The binder covers a surface of beta strands, loops and a helix on its target, a DUF5758 domain-containing protein from Eubacteriales. All structures and binding outcomes here are computed predictions, not experimental measurements.

Target sequence: MKVLVFFKLYCPETGAFIGYKKCFNFRMVQLLIPSDAKRVSATSNACRCDKAKVLSITSIDGRESFKSARAYADENFIYIVGETIVAEDFNENRWKESTTGIHFFLTREEAIGYL

Starting sequence of the 94-residue minibinder: MSEEEKRLLKRAEEAVKELEELAKEIEKEYNIEIPEIKAEIAKDFKGRLIIRVALSAEILDENGKPKDSLYINSSYKEEPNPKEMIDIIKKFLQ

The binder's third strand pairs with the target strand bearing A16 and I18. Its second helix lies against target Q30 and L32, and a binder loop meets the target helix at E109 and G113. Replacements always refer to the binder, and each round is compared with the best design so far.

## Round 1

With E36Y and Y71V, predicted affinity goes down, and no reliable pose emerges. Binder loop residue E36 has no steady contact, whereas Y71 pairs with the backbone of target A16 and I18 and rests against P12. Valine can form the same backbone bonds, so losing the ring may be the cost.

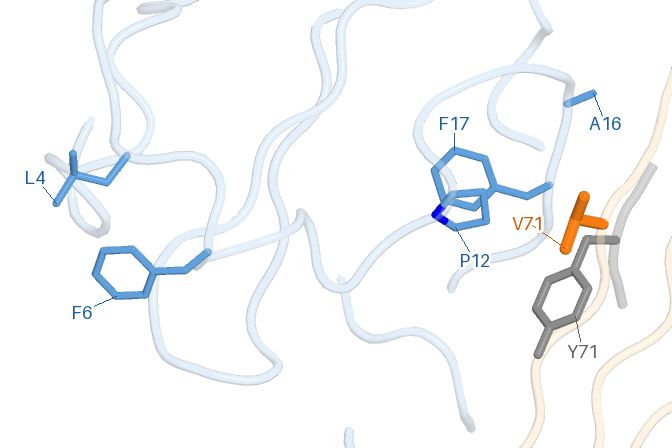
Y71V near target P12, A16 and F17, with the old side chain gray, the new one orange and target residues blue. Each close-up shows one of several predicted models, with close polar atoms joined by dashes; the discussion ignores those that don't recur across predictions.

## Round 2

Swapping in I50F and I72K leaves a much weaker predicted binder that cannot be placed confidently. Binder I50 lies against target E109, and I72 grazes I18. A charged lysine may suit that nonpolar neighbour poorly, although the two replacements cannot be separated.

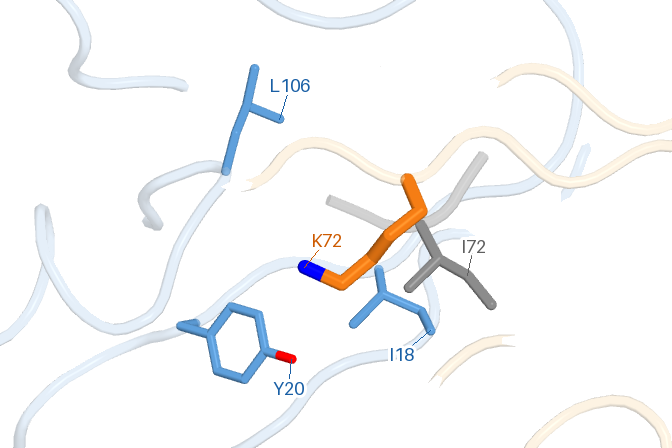
I72K near target I18, Y20 and L106.

## Round 3

For F45H, R52Y, N73S and F92Y, the prediction is little change in affinity. Binder H45 and Y92 preserve the phenylalanines' contacts, with target G113 and with A16 and L32 respectively, suggesting that both sites accept more polar rings. Y52 reaches target F6, while S73 stays marginal. The starting design is retained.

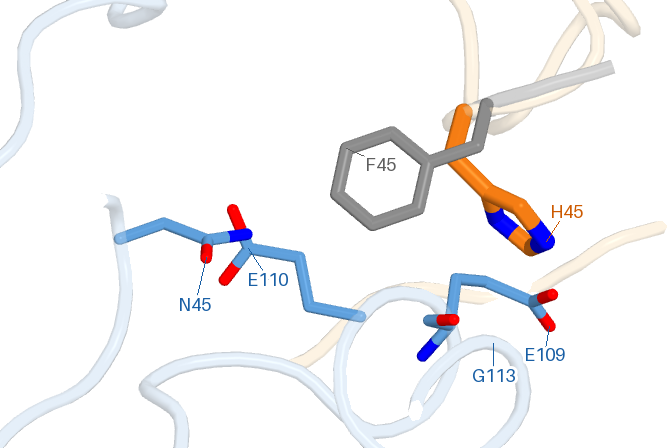
F45H near target E109, E110 and G113.

## Round 4

D44K and E84R likely make the binder looser, and its pose becomes uncertain. Both reverse a negative charge. Binder D44 only brushes target E109, but E84 forms a salt bridge with target R108, which an arginine could repel.

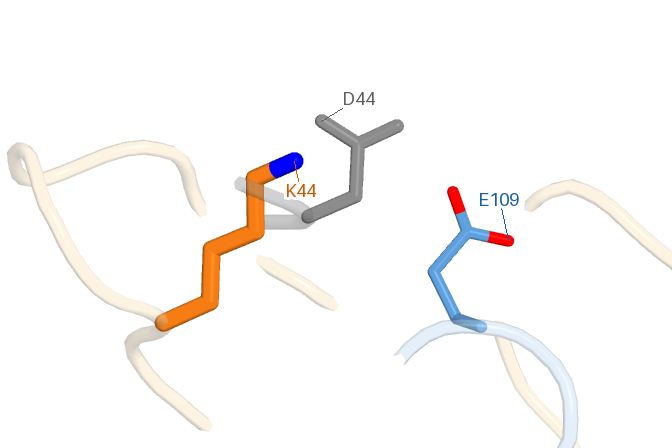
D44K near target E109, with the variant laid onto the earlier pose.

## Round 5

With P35A, S69T, N73K and E84K, computed affinity is sharply lowered and no pose is dependable. Binder P35 and N73 make little or no contact, while S69 pairs with target A16. Another positive charge at 84 or branching at 69 could be responsible.

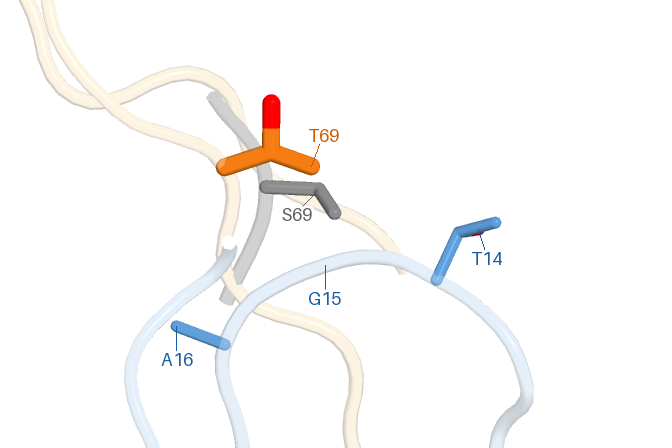
S69T near target T14, G15 and A16.

## Round 6

For predicted binding, the combination of E36R, K38Y, F45Y and S74K is detrimental. Of the original residues, only binder F45 makes a firm contact, with target G113. The variant has no trustworthy pose, so contacts cannot identify the cause.

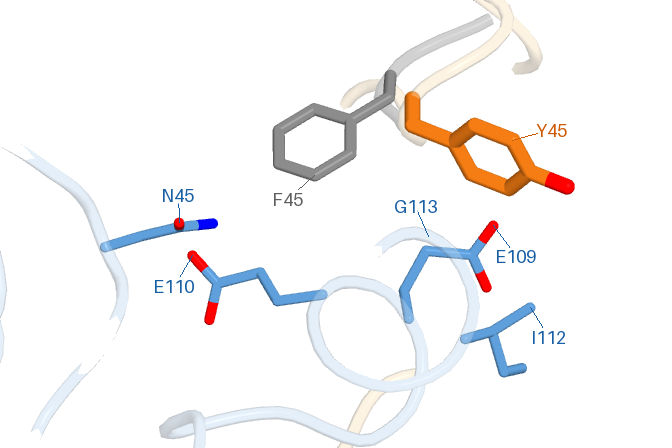
F45Y near target E109, I112 and G113, with the variant laid onto the earlier pose.

## Round 7

With F45L, I50R, D68L and I88M, predicted affinity drops steeply and placement is uncertain. All four positions touch the target in the starting design. One plausible cost is that leucine cannot supply the side-chain hydrogen bond from binder D68 to target S35.

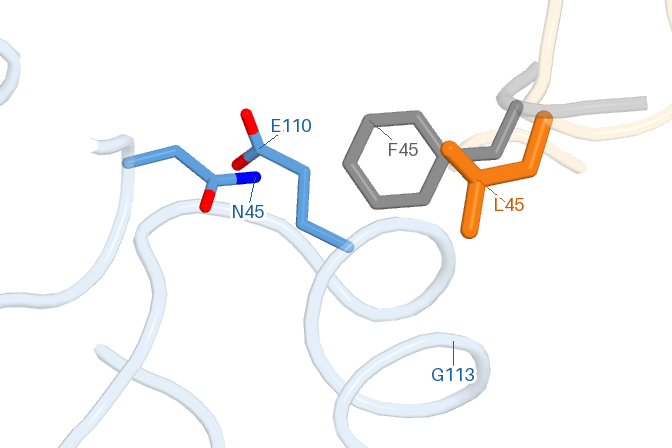
F45L near target N45, E110 and G113, with the variant laid onto the earlier pose.

## Round 8

Introducing S56T and P66Q gives a stronger predicted binder, and both are carried forward. Neither position contacts the target steadily, before or after, so the effect is probably indirect. Threonine generally suits strands such as the one holding position 56. Binder L70 gains contact with target F17, while the E84 salt bridge to target R108 disappears and so appears dispensable.

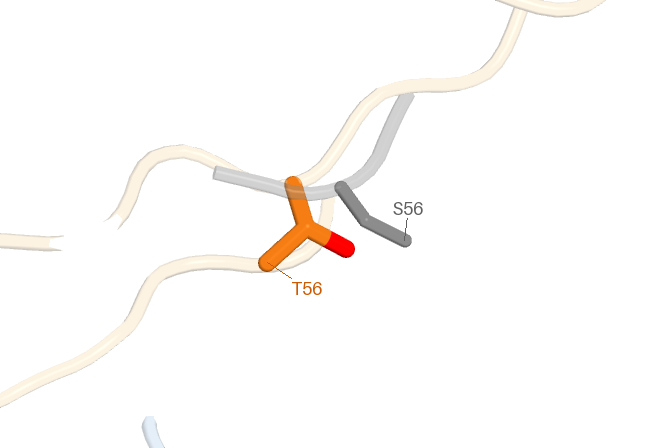
S56T, with no target residue close enough to be drawn.

## Round 9

The predicted outcome of D44N, Y71F, I72R and S75A is a large loss of affinity, with no credible pose. In the best design so far, binder D44 touches target E109, Y71 lies on F17, and S75 hydrogen-bonds to E109. Alanine removes that serine hydroxyl, and arginine again puts a charge near target I18. Either could contribute.

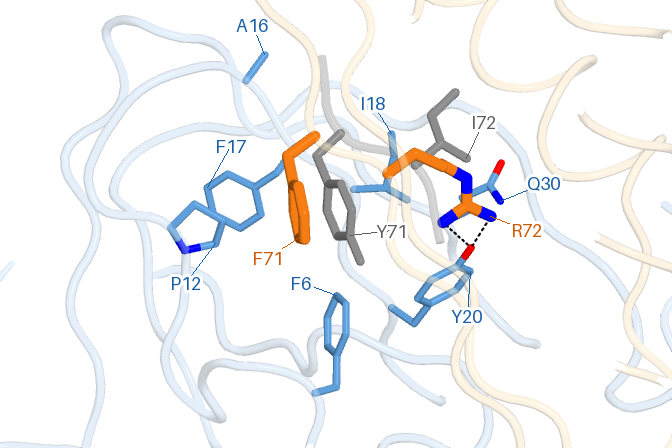
Y71F and I72R near target F17, I18 and Y20.

## Round 10

L70Y and N73H likely loosen binding, and the binder adopts a different pose. Binder L70 packs against target A16 and F17, but Y70 has no steady partner. H73, replacing an unengaged asparagine, meets target P12, T14 and F17 and takes up the backbone pairing with A16 and I18. The strand appears to have slipped out of its earlier register.

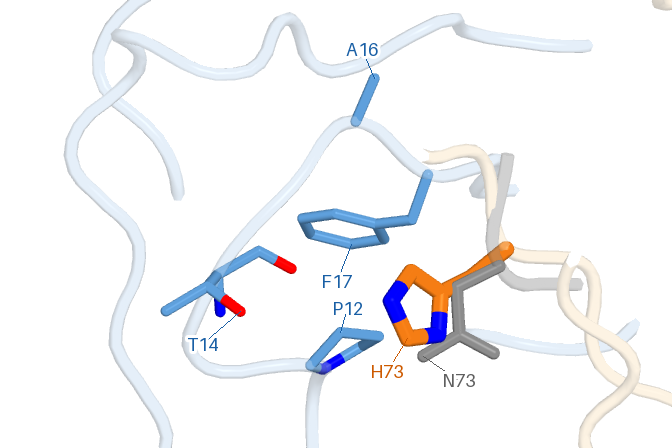
N73H near target P12, T14, A16 and F17, with the old binder laid onto the new pose.

## Round 11

With F45T and I50D, modelled affinity is neither clearly raised nor lowered, and the pair is not kept. The pose shifts, and the smaller side chains only skim target G113 and E109. Binder S75 loses its hydrogen bond to E109, while Y71 regains target P12, which may compensate.

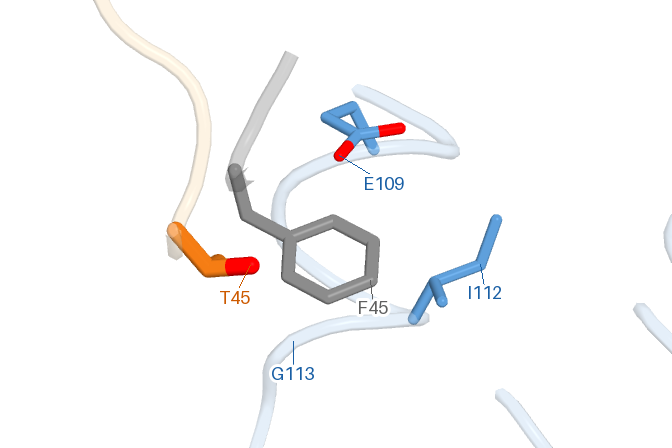
F45T near target E109, I112 and G113.

## Round 12

For predicted binding, F45Y with S74M is beneficial, and both are kept. Binder Y45 retains the phenylalanine's contacts with target I112 and G113, and M74 lightly touches Y20 and Q30. Binder I72 now packs against target I18 and N73 forms a backbone hydrogen bond to Y20, although L70 loses F17 and I88 eases off I18. Extended strand pairing may explain the gain. F45Y also appears in round 6, so its effect cannot be judged apart from its companions.

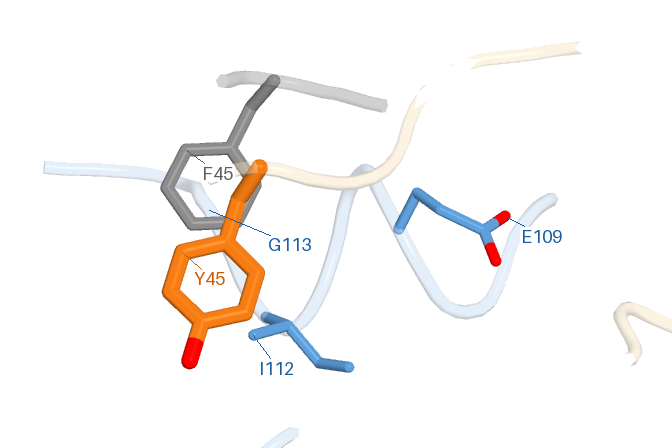
F45Y near target E109, I112 and G113.

## Round 13

With D44F and L70V, predicted affinity falls substantially. Binder F44 packs against target E109 and I112, where aspartate scarcely reaches E109, and the shorter V70 still touches A16. However, binder Y45 loses I112 and Y71 loses F17, suggesting that the new contacts come at the expense of more useful ones.

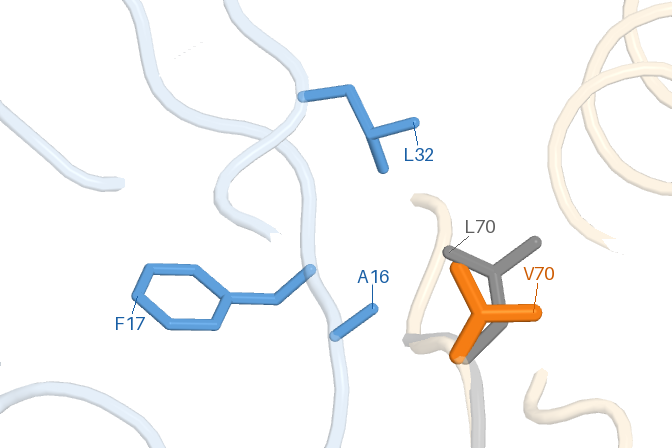
L70V near target A16, F17 and L32.

## Round 14

Swapping in K43Q and I88P leaves a weaker predicted binder. Position 43 loses its faint contact with target E109, and P88 stays only loosely against I18 and L55. Proline lacks the backbone hydrogen that a helix needs and may distort the binder's second helix. Binder L70 regains target F17, but R52 loses a salt bridge to E109 and N73 its bond to Y20.

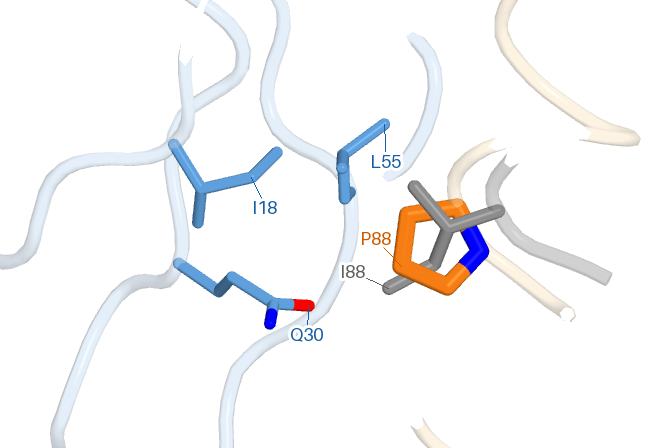
I88P near target I18, Q30 and L55.

## Round 15

For D68Q and S69A, the prediction is a large loss of affinity. The pose shifts, and both the hydrogen bond from 68 to target S35 and the backbone pairing of 69 with A16 vanish. Binder Y45, I50 and R52 also lose contacts with the target helix, suggesting that this end of the strand positions the wider interface.

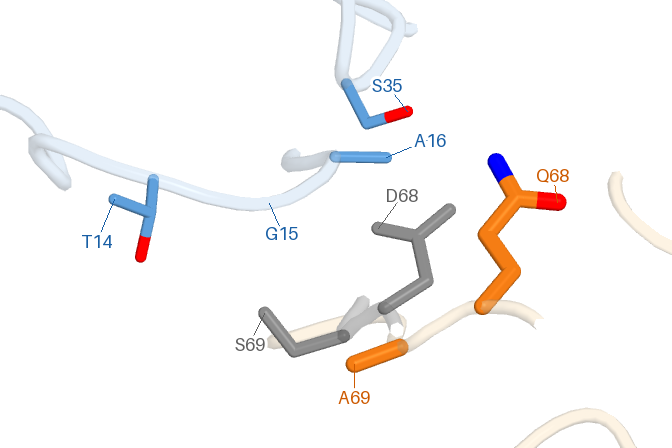
S69A and D68Q near target G15, A16 and S35.

## Round 16

D68E and I88L likely make the binder much looser. Binder E68 keeps the hydrogen bond to target S35 and also packs against it, while L88 gives up a light contact with I18. These small differences do not explain so large a predicted loss, though exact side-chain length and shape may matter.

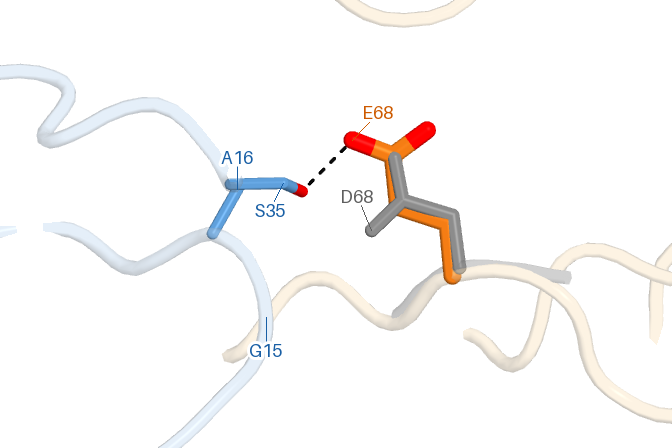
D68E near target G15, A16 and S35.

## Round 17

With S69F alone, computed affinity is greatly lowered. The pose shifts and position 69 loses its backbone pairing with target A16, although binder I88 gains contact with L55. Variants carrying threonine or alanine here also fare poorly, so serine's small size and polarity may both matter.

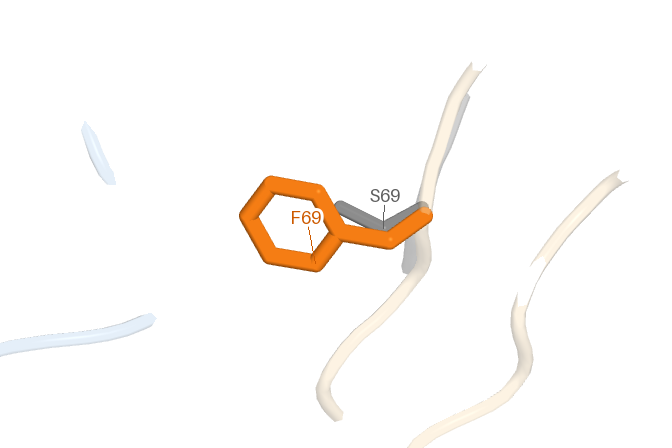
S69F, with the old binder laid onto the new pose and no target residue close enough to be drawn.

## Round 18

For predicted binding, K91I is beneficial, and it is carried forward. Binder K91, in the second helix, has no steady contact, whereas I91 packs against target L55, as I88 now does too. This isolated replacement suggests that a nonpolar side chain suits the exposed leucine better than a charged one.

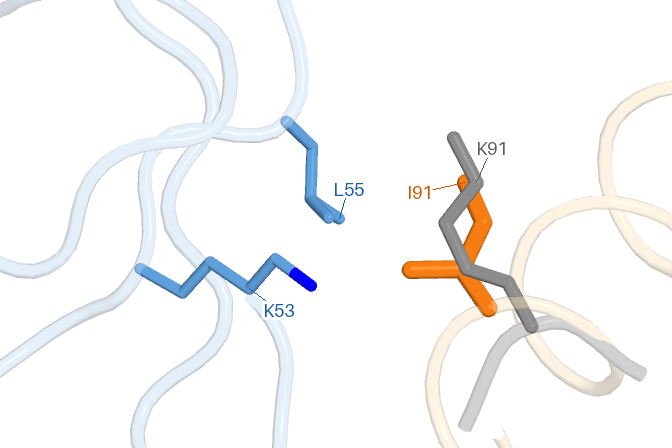
K91I near target K53 and L55.

## Round 19

With E33K, A42P, I50L and K77A, predicted affinity goes up, and all four are kept. Binder positions 33 and 77 make no steady contact, P42 newly brushes target E109, and L50 preserves the packing against it. Binder N73 gains a hydrogen bond to the backbone of target L106, while I91 loses L55. No single replacement can be credited.

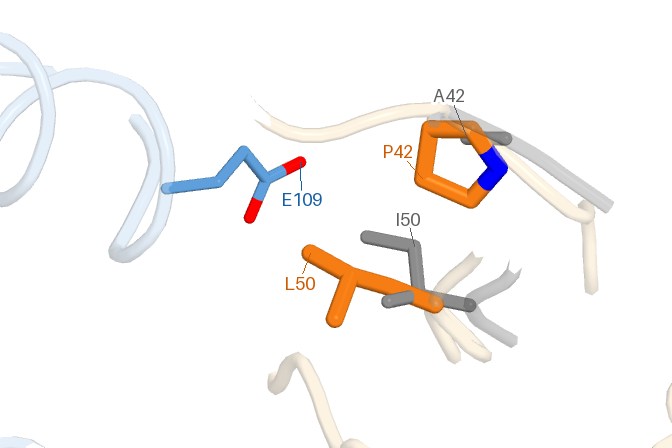
I50L and A42P near target E109.

## The final design

The round 19 design is the best overall, with a confidently modelled interface and far better predicted binding than the start. It carries E33K, A42P, F45Y, I50L, S56T, P66Q, S74M, K77A and K91I.

Final sequence: MSEEEKRLLKRAEEAVKELEELAKEIEKEYNIKIPEIKAEIPKDYKGRLLIRVALTAEILDENGKQKDSLYINMSYAEEPNPKEMIDIIKIFLQ

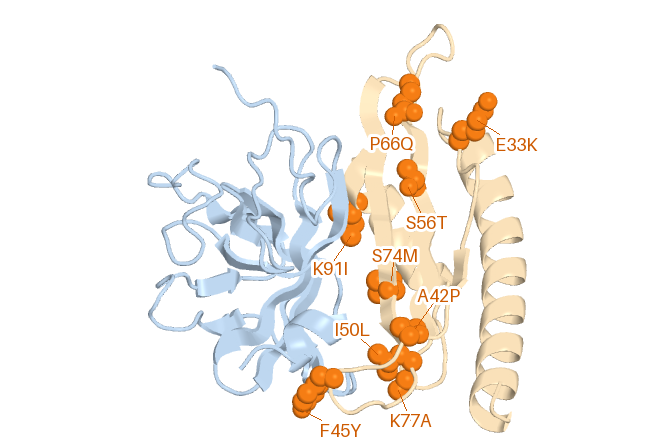
The final complex, with the target pale blue, the binder pale orange and side chains that differ from the start as orange spheres.

The predictions favor a binder strand paired with target A16, I18 and Y20 through positions 69, 71 and 73. Along it, they favor a short aspartate at 68 for target S35, serine at 69, leucine at 70 for A16, tyrosine at 71 for F17 and L106, isoleucine at 72 for I18, and asparagine at 73 for the L106 backbone.

On the binder's second helix, nonpolar residues at 88 and 91 and an aromatic ring at 92 suit the target patch of A16, I18, L32 and L55. Target E109 is met by binder R52, S75 and L50, and target I112 and G113 by Y45, though positions 45, 50 and 52 tolerate some variety.

The predictions most clearly disfavor a bulky residue at 69. Evidence from combined replacements also argues against altering D68, L70 or Y71, placing a positive charge at 72 or 84, and putting proline at 88.